Researcher: The target is a mycobacterial HTH hxlR-type domain-containing protein, possibly just one domain of it: MTLRGRGADDDASIAHDWCPMERALKEIGTNSALLLLREIFWGARRFDQLARGADITEQMAAIRLKQLVEAGILTKQPYQEPGQRTRYEYVLTSRGRELYPVIVGLIEFGLLLQGDSSRLDLVHGGGCGAKVVSVVQCAQGHVVPLDQTDVRIARKTPNP

The starting design is a 64-residue minibinder: SEEEDRRAMKKFMKRMKKEYKKKKGEGVSKKEFSFILWDAFKKEFGDRHEELIDIYLEYYKNFF

Where does it sit?

Modeller: Every structure and outcome here is computed, not measured. The binder's second and third helices lie against a helical surface made of target F47, E58, Q59, A62, I63 and K66. Around it are the target's strand residues K76, R87 and Y88 and its loop residues T57 and R85.

Researcher: All substitutions are in the binder, and the parent is the best design at the time. What does E51N do in helix 3?

Modeller: It is predicted to be neutral, so the parent stays. Like the glutamate, the asparagine rests against target Y88. It adds a hydrogen bond to the backbone of target T86, and binder D47 gains a backbone hydrogen bond with target R85, without a net benefit. The negative charge at 51 seems dispensable.

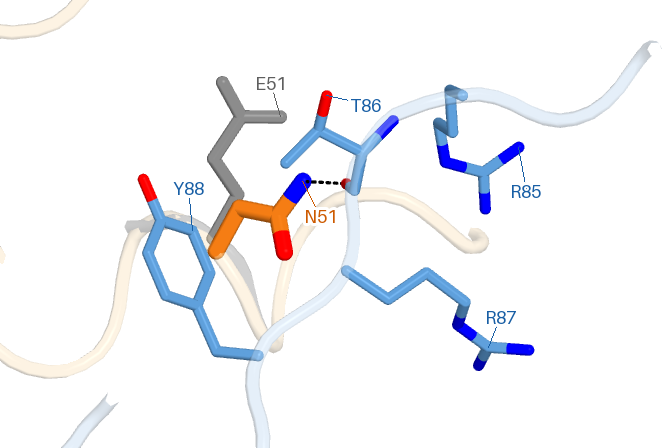
E51N, with the old side chain in gray, the new one in orange, and target R85, T86, R87 and Y88 in blue. Each close-up shows one of several predicted models, with close polar atoms joined by dashes; the text follows the consensus of the predictions, so the two can differ.

Researcher: And I53W, in the same helix?

Modeller: That mutant ranks far worse. The isoleucine lies against the ring of target F47, whereas the tryptophan version cannot be placed reliably. A plausible reading is that this space suits a compact hydrophobic side chain and cannot take a bulky indole.

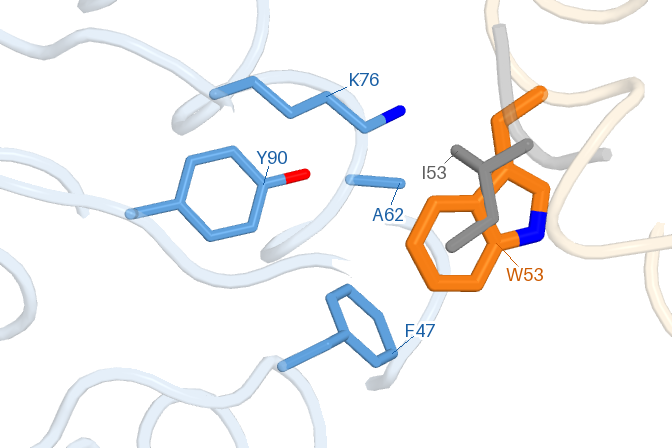
I53W with target F47, A62, K76 and Y90.

Researcher: How does E50D fare, near the start of that helix?

Modeller: It ranks lower. The glutamate touches target F47 and forms a salt bridge with target R87, though it also lies near the like charge of target D48. The mutant's contacts are uncertain. Aspartate keeps the charge but is one methylene shorter, which suggests that reach matters here.

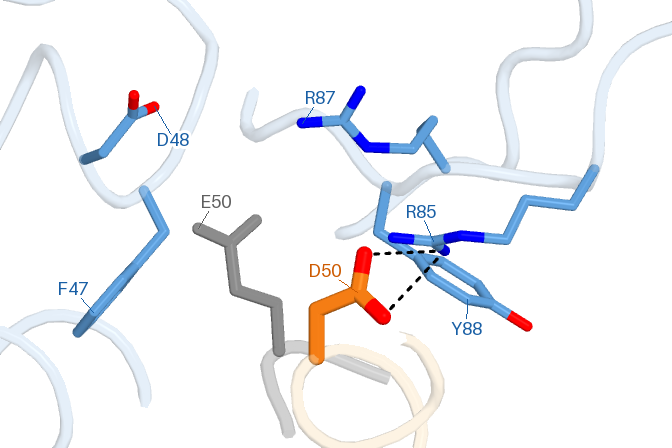
E50D with target F47, D48, R85, R87 and Y88.

Researcher: What about Y60K, toward the other end?

Modeller: The substitution is predicted to be deleterious. The tyrosine both leans on target Q59 and hydrogen-bonds to it, while the lysine mutant has no dependable arrangement. Lysine can donate a hydrogen bond too, so what it lacks may be the broad, flat ring.

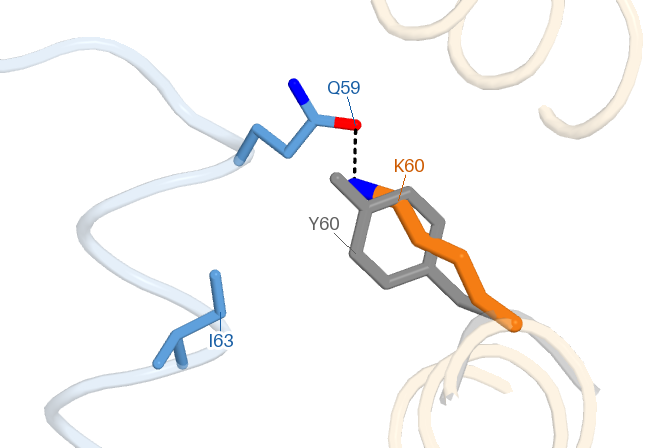
Y60K beside target Q59 and I63.

Researcher: How does L57I, also in helix 3, compare with the parent?

Modeller: It ranks worse. The leucine nestles among target A62, I63 and K66, and where the isoleucine would sit is unclear. The two are alike in size and hydrophobicity, so shape is the likely issue. Isoleucine branches closer to the backbone, which may fit this patch less well and is less favorable in a helix.

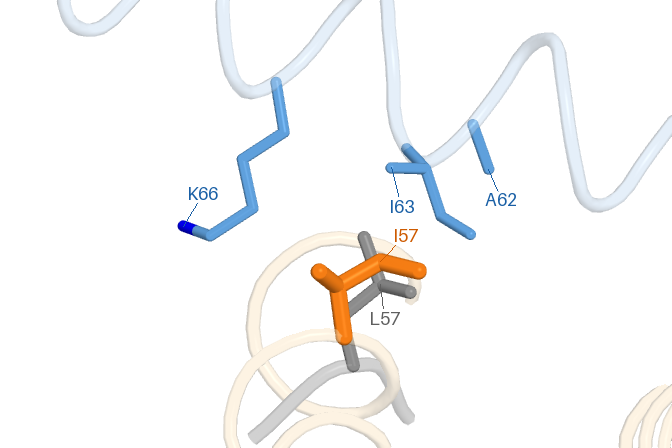
L57I with target A62, I63 and K66.

Researcher: Back at position 60, what happens with Y60H?

Modeller: This mutant ranks lower, and the tyrosine stays. The model is too uncertain to show whether histidine keeps any of the contact with target Q59. Since neither lysine nor this smaller, more polar ring replaces tyrosine, I infer that a large aromatic surface is more useful here than hydrogen-bonding ability alone.

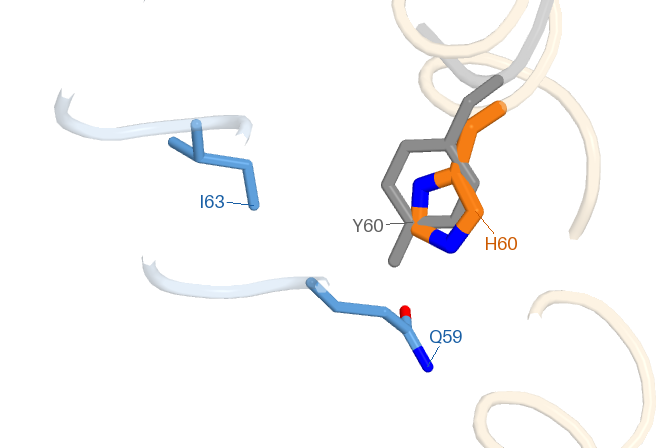
Y60H beside target Q59 and I63.

Researcher: And D54S, in the middle of helix 3?

Modeller: It ranks far lower. The aspartate forms a salt bridge with target K76, and the serine mutant yields no trustworthy placement. A small, uncharged serine offers neither an ion pair nor much packing surface in exchange. That could explain the drop, although it doesn't establish that the charge itself is required.

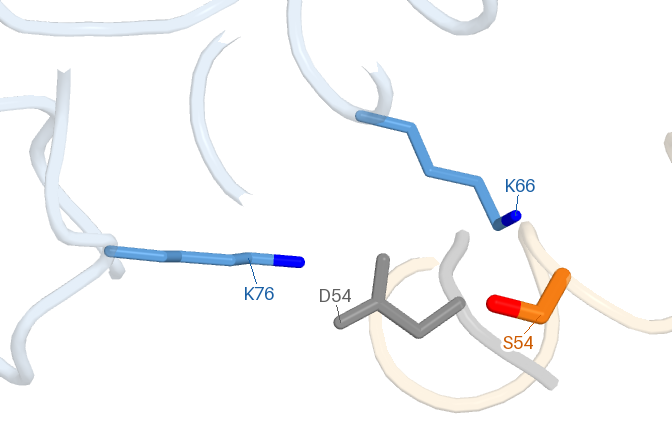
D54S with target K66 and K76.

Researcher: Moving to helix 2, what does W38F do?

Modeller: It ranks about level with the parent and isn't kept. The tryptophan covers target F47, E58, Q59 and A62 and hydrogen-bonds to E58. Phenylalanine retains the packing on F47, E58 and Q59, so an aromatic ring appears to do most of the job.

Other contacts shift as well. Binder K42 settles against target E58, binder D54 switches its salt bridge from target K76 to K66, and binder E50 trades target F47 for a backbone hydrogen bond with K76. Binder Y60 loses its hydrogen bond to target Q59.

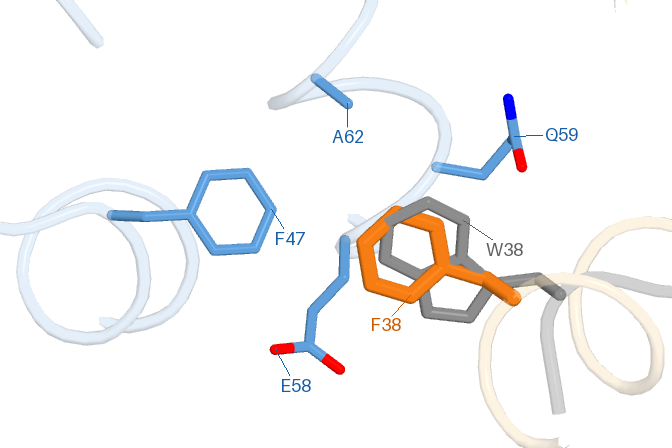
W38F with target F47, E58, Q59 and A62.

Researcher: What is the prediction for H49W, early in helix 3?

Modeller: It ranks better and becomes the parent. The histidine has no consistent contact with the target, but tryptophan reaches target F47, and covering that hydrophobic ring probably accounts for the gain.

Next door, binder E50 leaves target F47 and the like-charged D48, lies against target R87 and makes a backbone hydrogen bond with target K76. Binder D47 gains a backbone hydrogen bond with target R85, while binder D54 loses its salt bridge to K76. These shifts may also contribute.

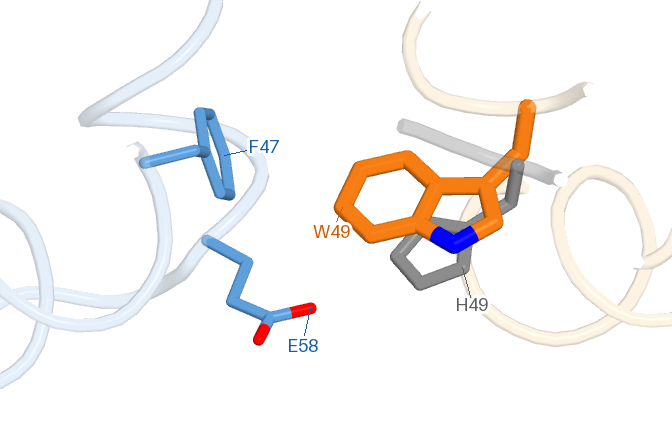
H49W with target F47 and E58.

Researcher: With W49 in place, what about L52M in the same helix?

Modeller: The ranking is essentially unchanged, so the leucine stays. Neither side chain engages the target steadily, which fits an indifference to this mild hydrophobic swap. Binder E50 loses its packing against target R87 at no evident cost.

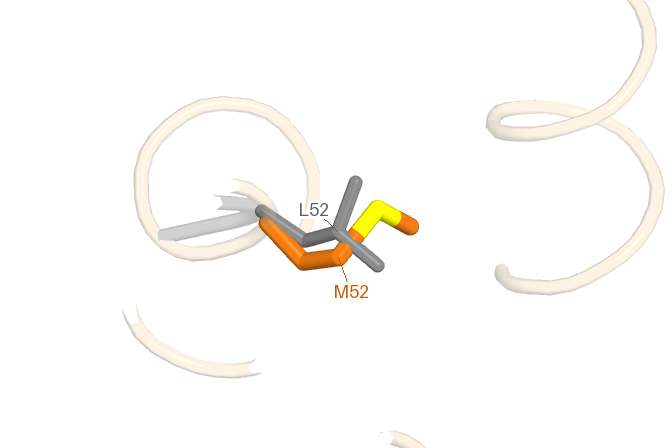
L52M, with no target residue close enough to be drawn.

Researcher: How does W38M do?

Modeller: That one is predicted to be deleterious. Methionine still touches target E58 and Q59, but it gives up tryptophan's contacts with target F47 and A62 and the hydrogen bond to E58. Phenylalanine keeps F47 and is tolerated in the earlier parent, which points to the value of a ring that reaches F47.

Elsewhere, binder Y60 loses its hydrogen bond to target Q59, binder E50 shifts its packing from target R87 to Y88, and binder I53 picks up target A62.

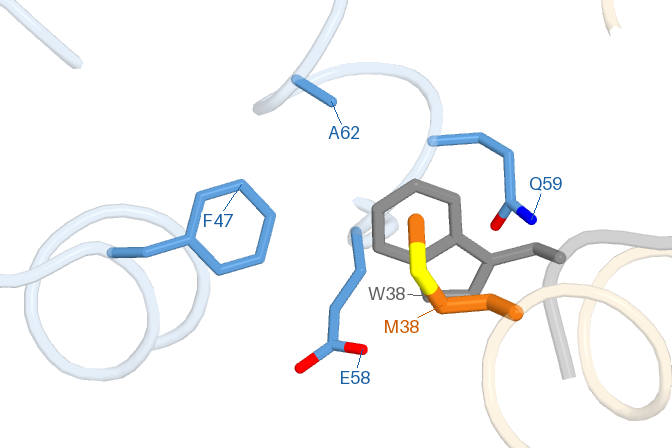
W38M with target F47, E58, Q59 and A62.

Researcher: Returning to position 54, what about D54W?

Modeller: It ranks higher, making H49W+D54W the parent. By now the aspartate only grazes target K66. Tryptophan spreads across target K66, V69, K76 and Y90, spanning helix and strand residues. Lysines have long hydrocarbon stems, so together with valine and tyrosine they can offer a good surface for an indole despite their charge. That packing, which serine could not supply, is the likely benefit.

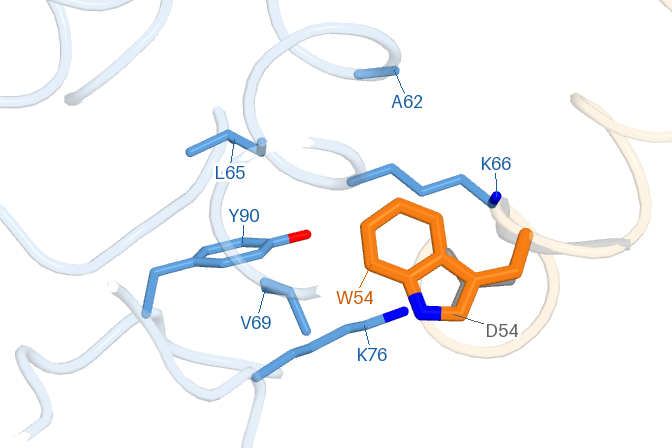
D54W with target A62, L65, K66, V69, K76 and Y90.

Researcher: What does D47N do, in the loop between helices 2 and 3?

Modeller: It is predicted to be neutral and isn't carried forward. The aspartate lies against target R85 and forms a salt bridge with it. Asparagine keeps the packing and has a backbone hydrogen bond with R85 in place of the ion pair. Either polar arrangement seems adequate.

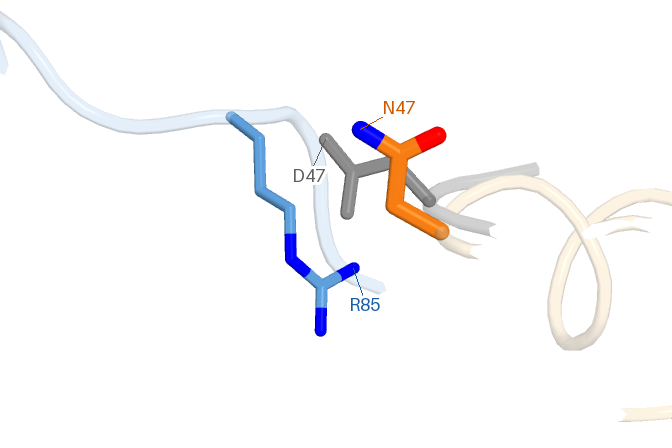
D47N beside target R85.

Researcher: And W38R?

Modeller: The mutant ranks far worse. It has no reliable bound model, so I can't say what replaces tryptophan's contacts with target F47, E58, Q59 and A62. Arginine might look like a partner for E58, but it would also bring a charge up to the nonpolar F47 and A62. Taken with phenylalanine and methionine, it suggests that position 38 needs an uncharged aromatic face.

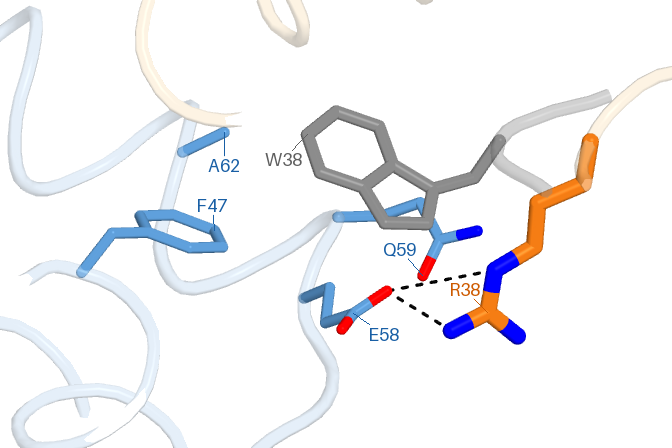
W38R with target F47, E58, Q59 and A62.

Researcher: In helix 3 again, how does Y56K rank?

Modeller: About the same as the parent, which stays. The tyrosine rests on target Q59 and hydrogen-bonds to it, and lysine keeps only the hydrogen bond. Meanwhile binder I53 gains target A62, binder W54 loses target Y90, and binder D39 comes near the like-charged target E58. The ring seems less important at 56 than at 60, although both face Q59.

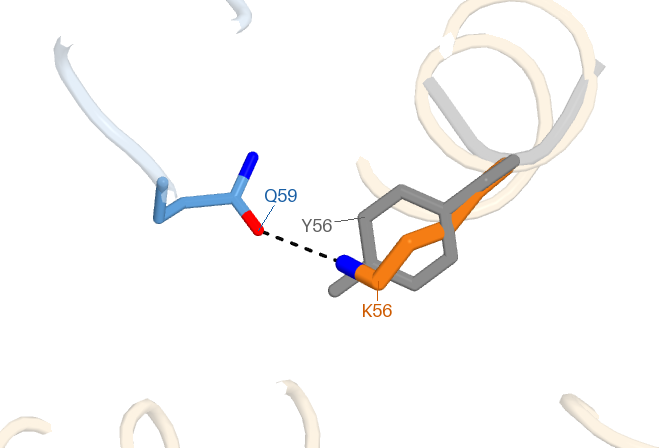
Y56K beside target Q59.

Researcher: What happens with E51I?

Modeller: It ranks lower. Both glutamate and isoleucine sit against target Y88, so the contacts don't explain the result. Given that asparagine is tolerated in the starting design, this position may prefer a polar side chain, or the helix may disfavor branching close to the backbone.

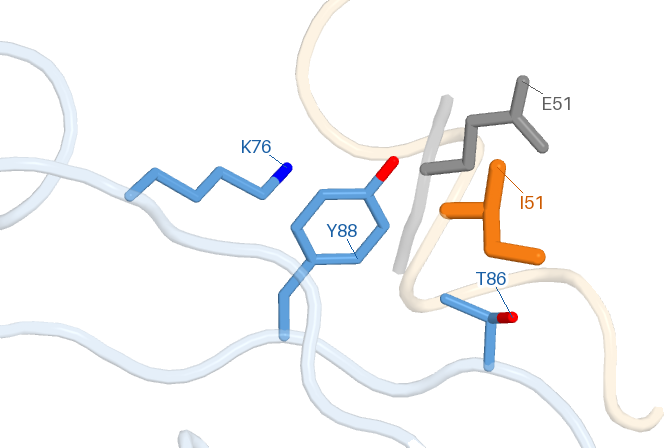
E51I with target K76, T86 and Y88.

Researcher: And F35E, in helix 2?

Modeller: This substitution is predicted to be beneficial, and it joins H49W+D54W in the parent. The phenylalanine simply leans on T57 in a target loop. Glutamate preserves that contact and adds a hydrogen bond to T57. A side chain that can accept a hydrogen bond probably suits this polar spot better than a purely hydrophobic ring.

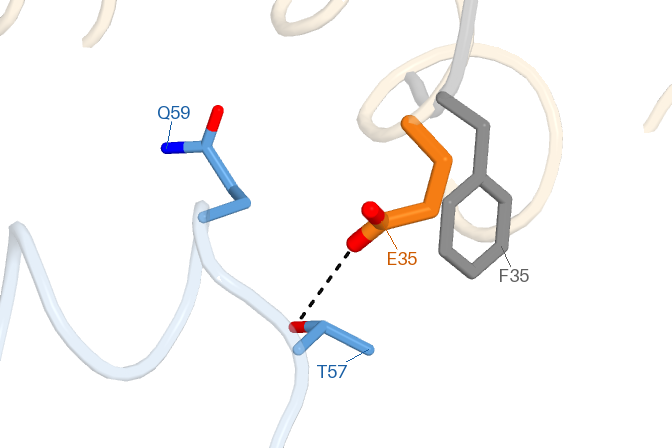
F35E with target T57 and Q59.

Researcher: What does Y56Q do on that parent?

Modeller: It ranks about equally, so the tyrosine remains. Glutamine keeps the hydrogen bond to target Q59 without the ring's packing, while binder I53 gains contact with target A62 and binder Y60 with target I63. Tyrosine, lysine and glutamine all hydrogen-bond to Q59, which may be all this position needs to do.

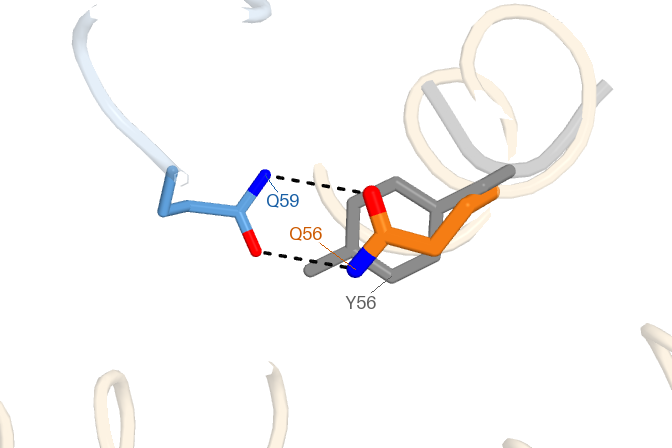
Y56Q beside target Q59.

Researcher: How about K43E, in helix 2?

Modeller: It is predicted to be neutral and isn't adopted. Neither the lysine nor the glutamate makes a lasting contact with the target, which is presumably why even a charge reversal matters so little.

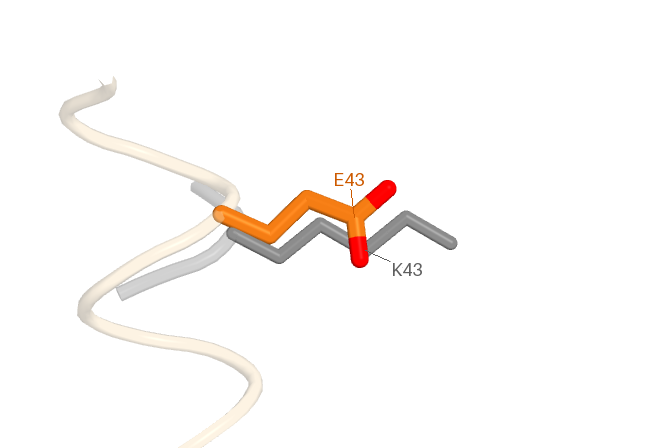
K43E, with no target residue near enough to be drawn.

Researcher: Which design ranks best overall?

Modeller: F35E+H49W+D54W, which ranks far better than the start and has a confidently predicted interface. Its sequence is: SEEEDRRAMKKFMKRMKKEYKKKKGEGVSKKEFSEILWDAFKKEFGDRWEELIWIYLEYYKNFF

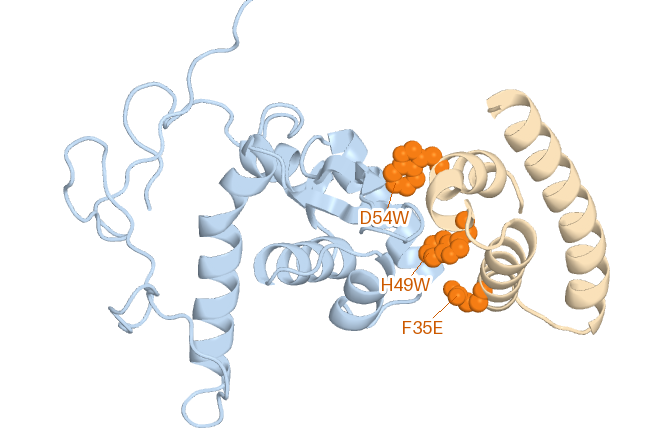
The whole final complex, with the target in pale blue, the binder in pale orange and the side chains of F35E+H49W+D54W as orange spheres.

Researcher: So what does this target want from a binder?

Modeller: The predictions favor a hydrophobic center with closely matched shapes. Target F47 is covered by an aromatic residue at binder position 38, tryptophan at 49 and a compact isoleucine at 53. Leucine at 57 fits against target A62, I63 and K66, and tryptophan at 54 extends the packing over target K66, V69, K76 and Y90.

Around that center, they favor polar partners: glutamate at binder position 35 for target T57, and the full length of glutamate at 50 for target R87. Binder K42 pairs with target E58, though no mutant tests it. Target Q59 is best met by tyrosine at 60 and a hydrogen-bonding side chain at 56. Either the original acid or asparagine serves at 47, beside target R85, and at 51, beside target Y88.

In the binder, the predictions most strongly disfavor arginine at 38, tryptophan at 53 and serine at 54. They also argue against methionine at 38, isoleucine at 51, lysine or histidine at 60, and even the conservative-looking E50D and L57I.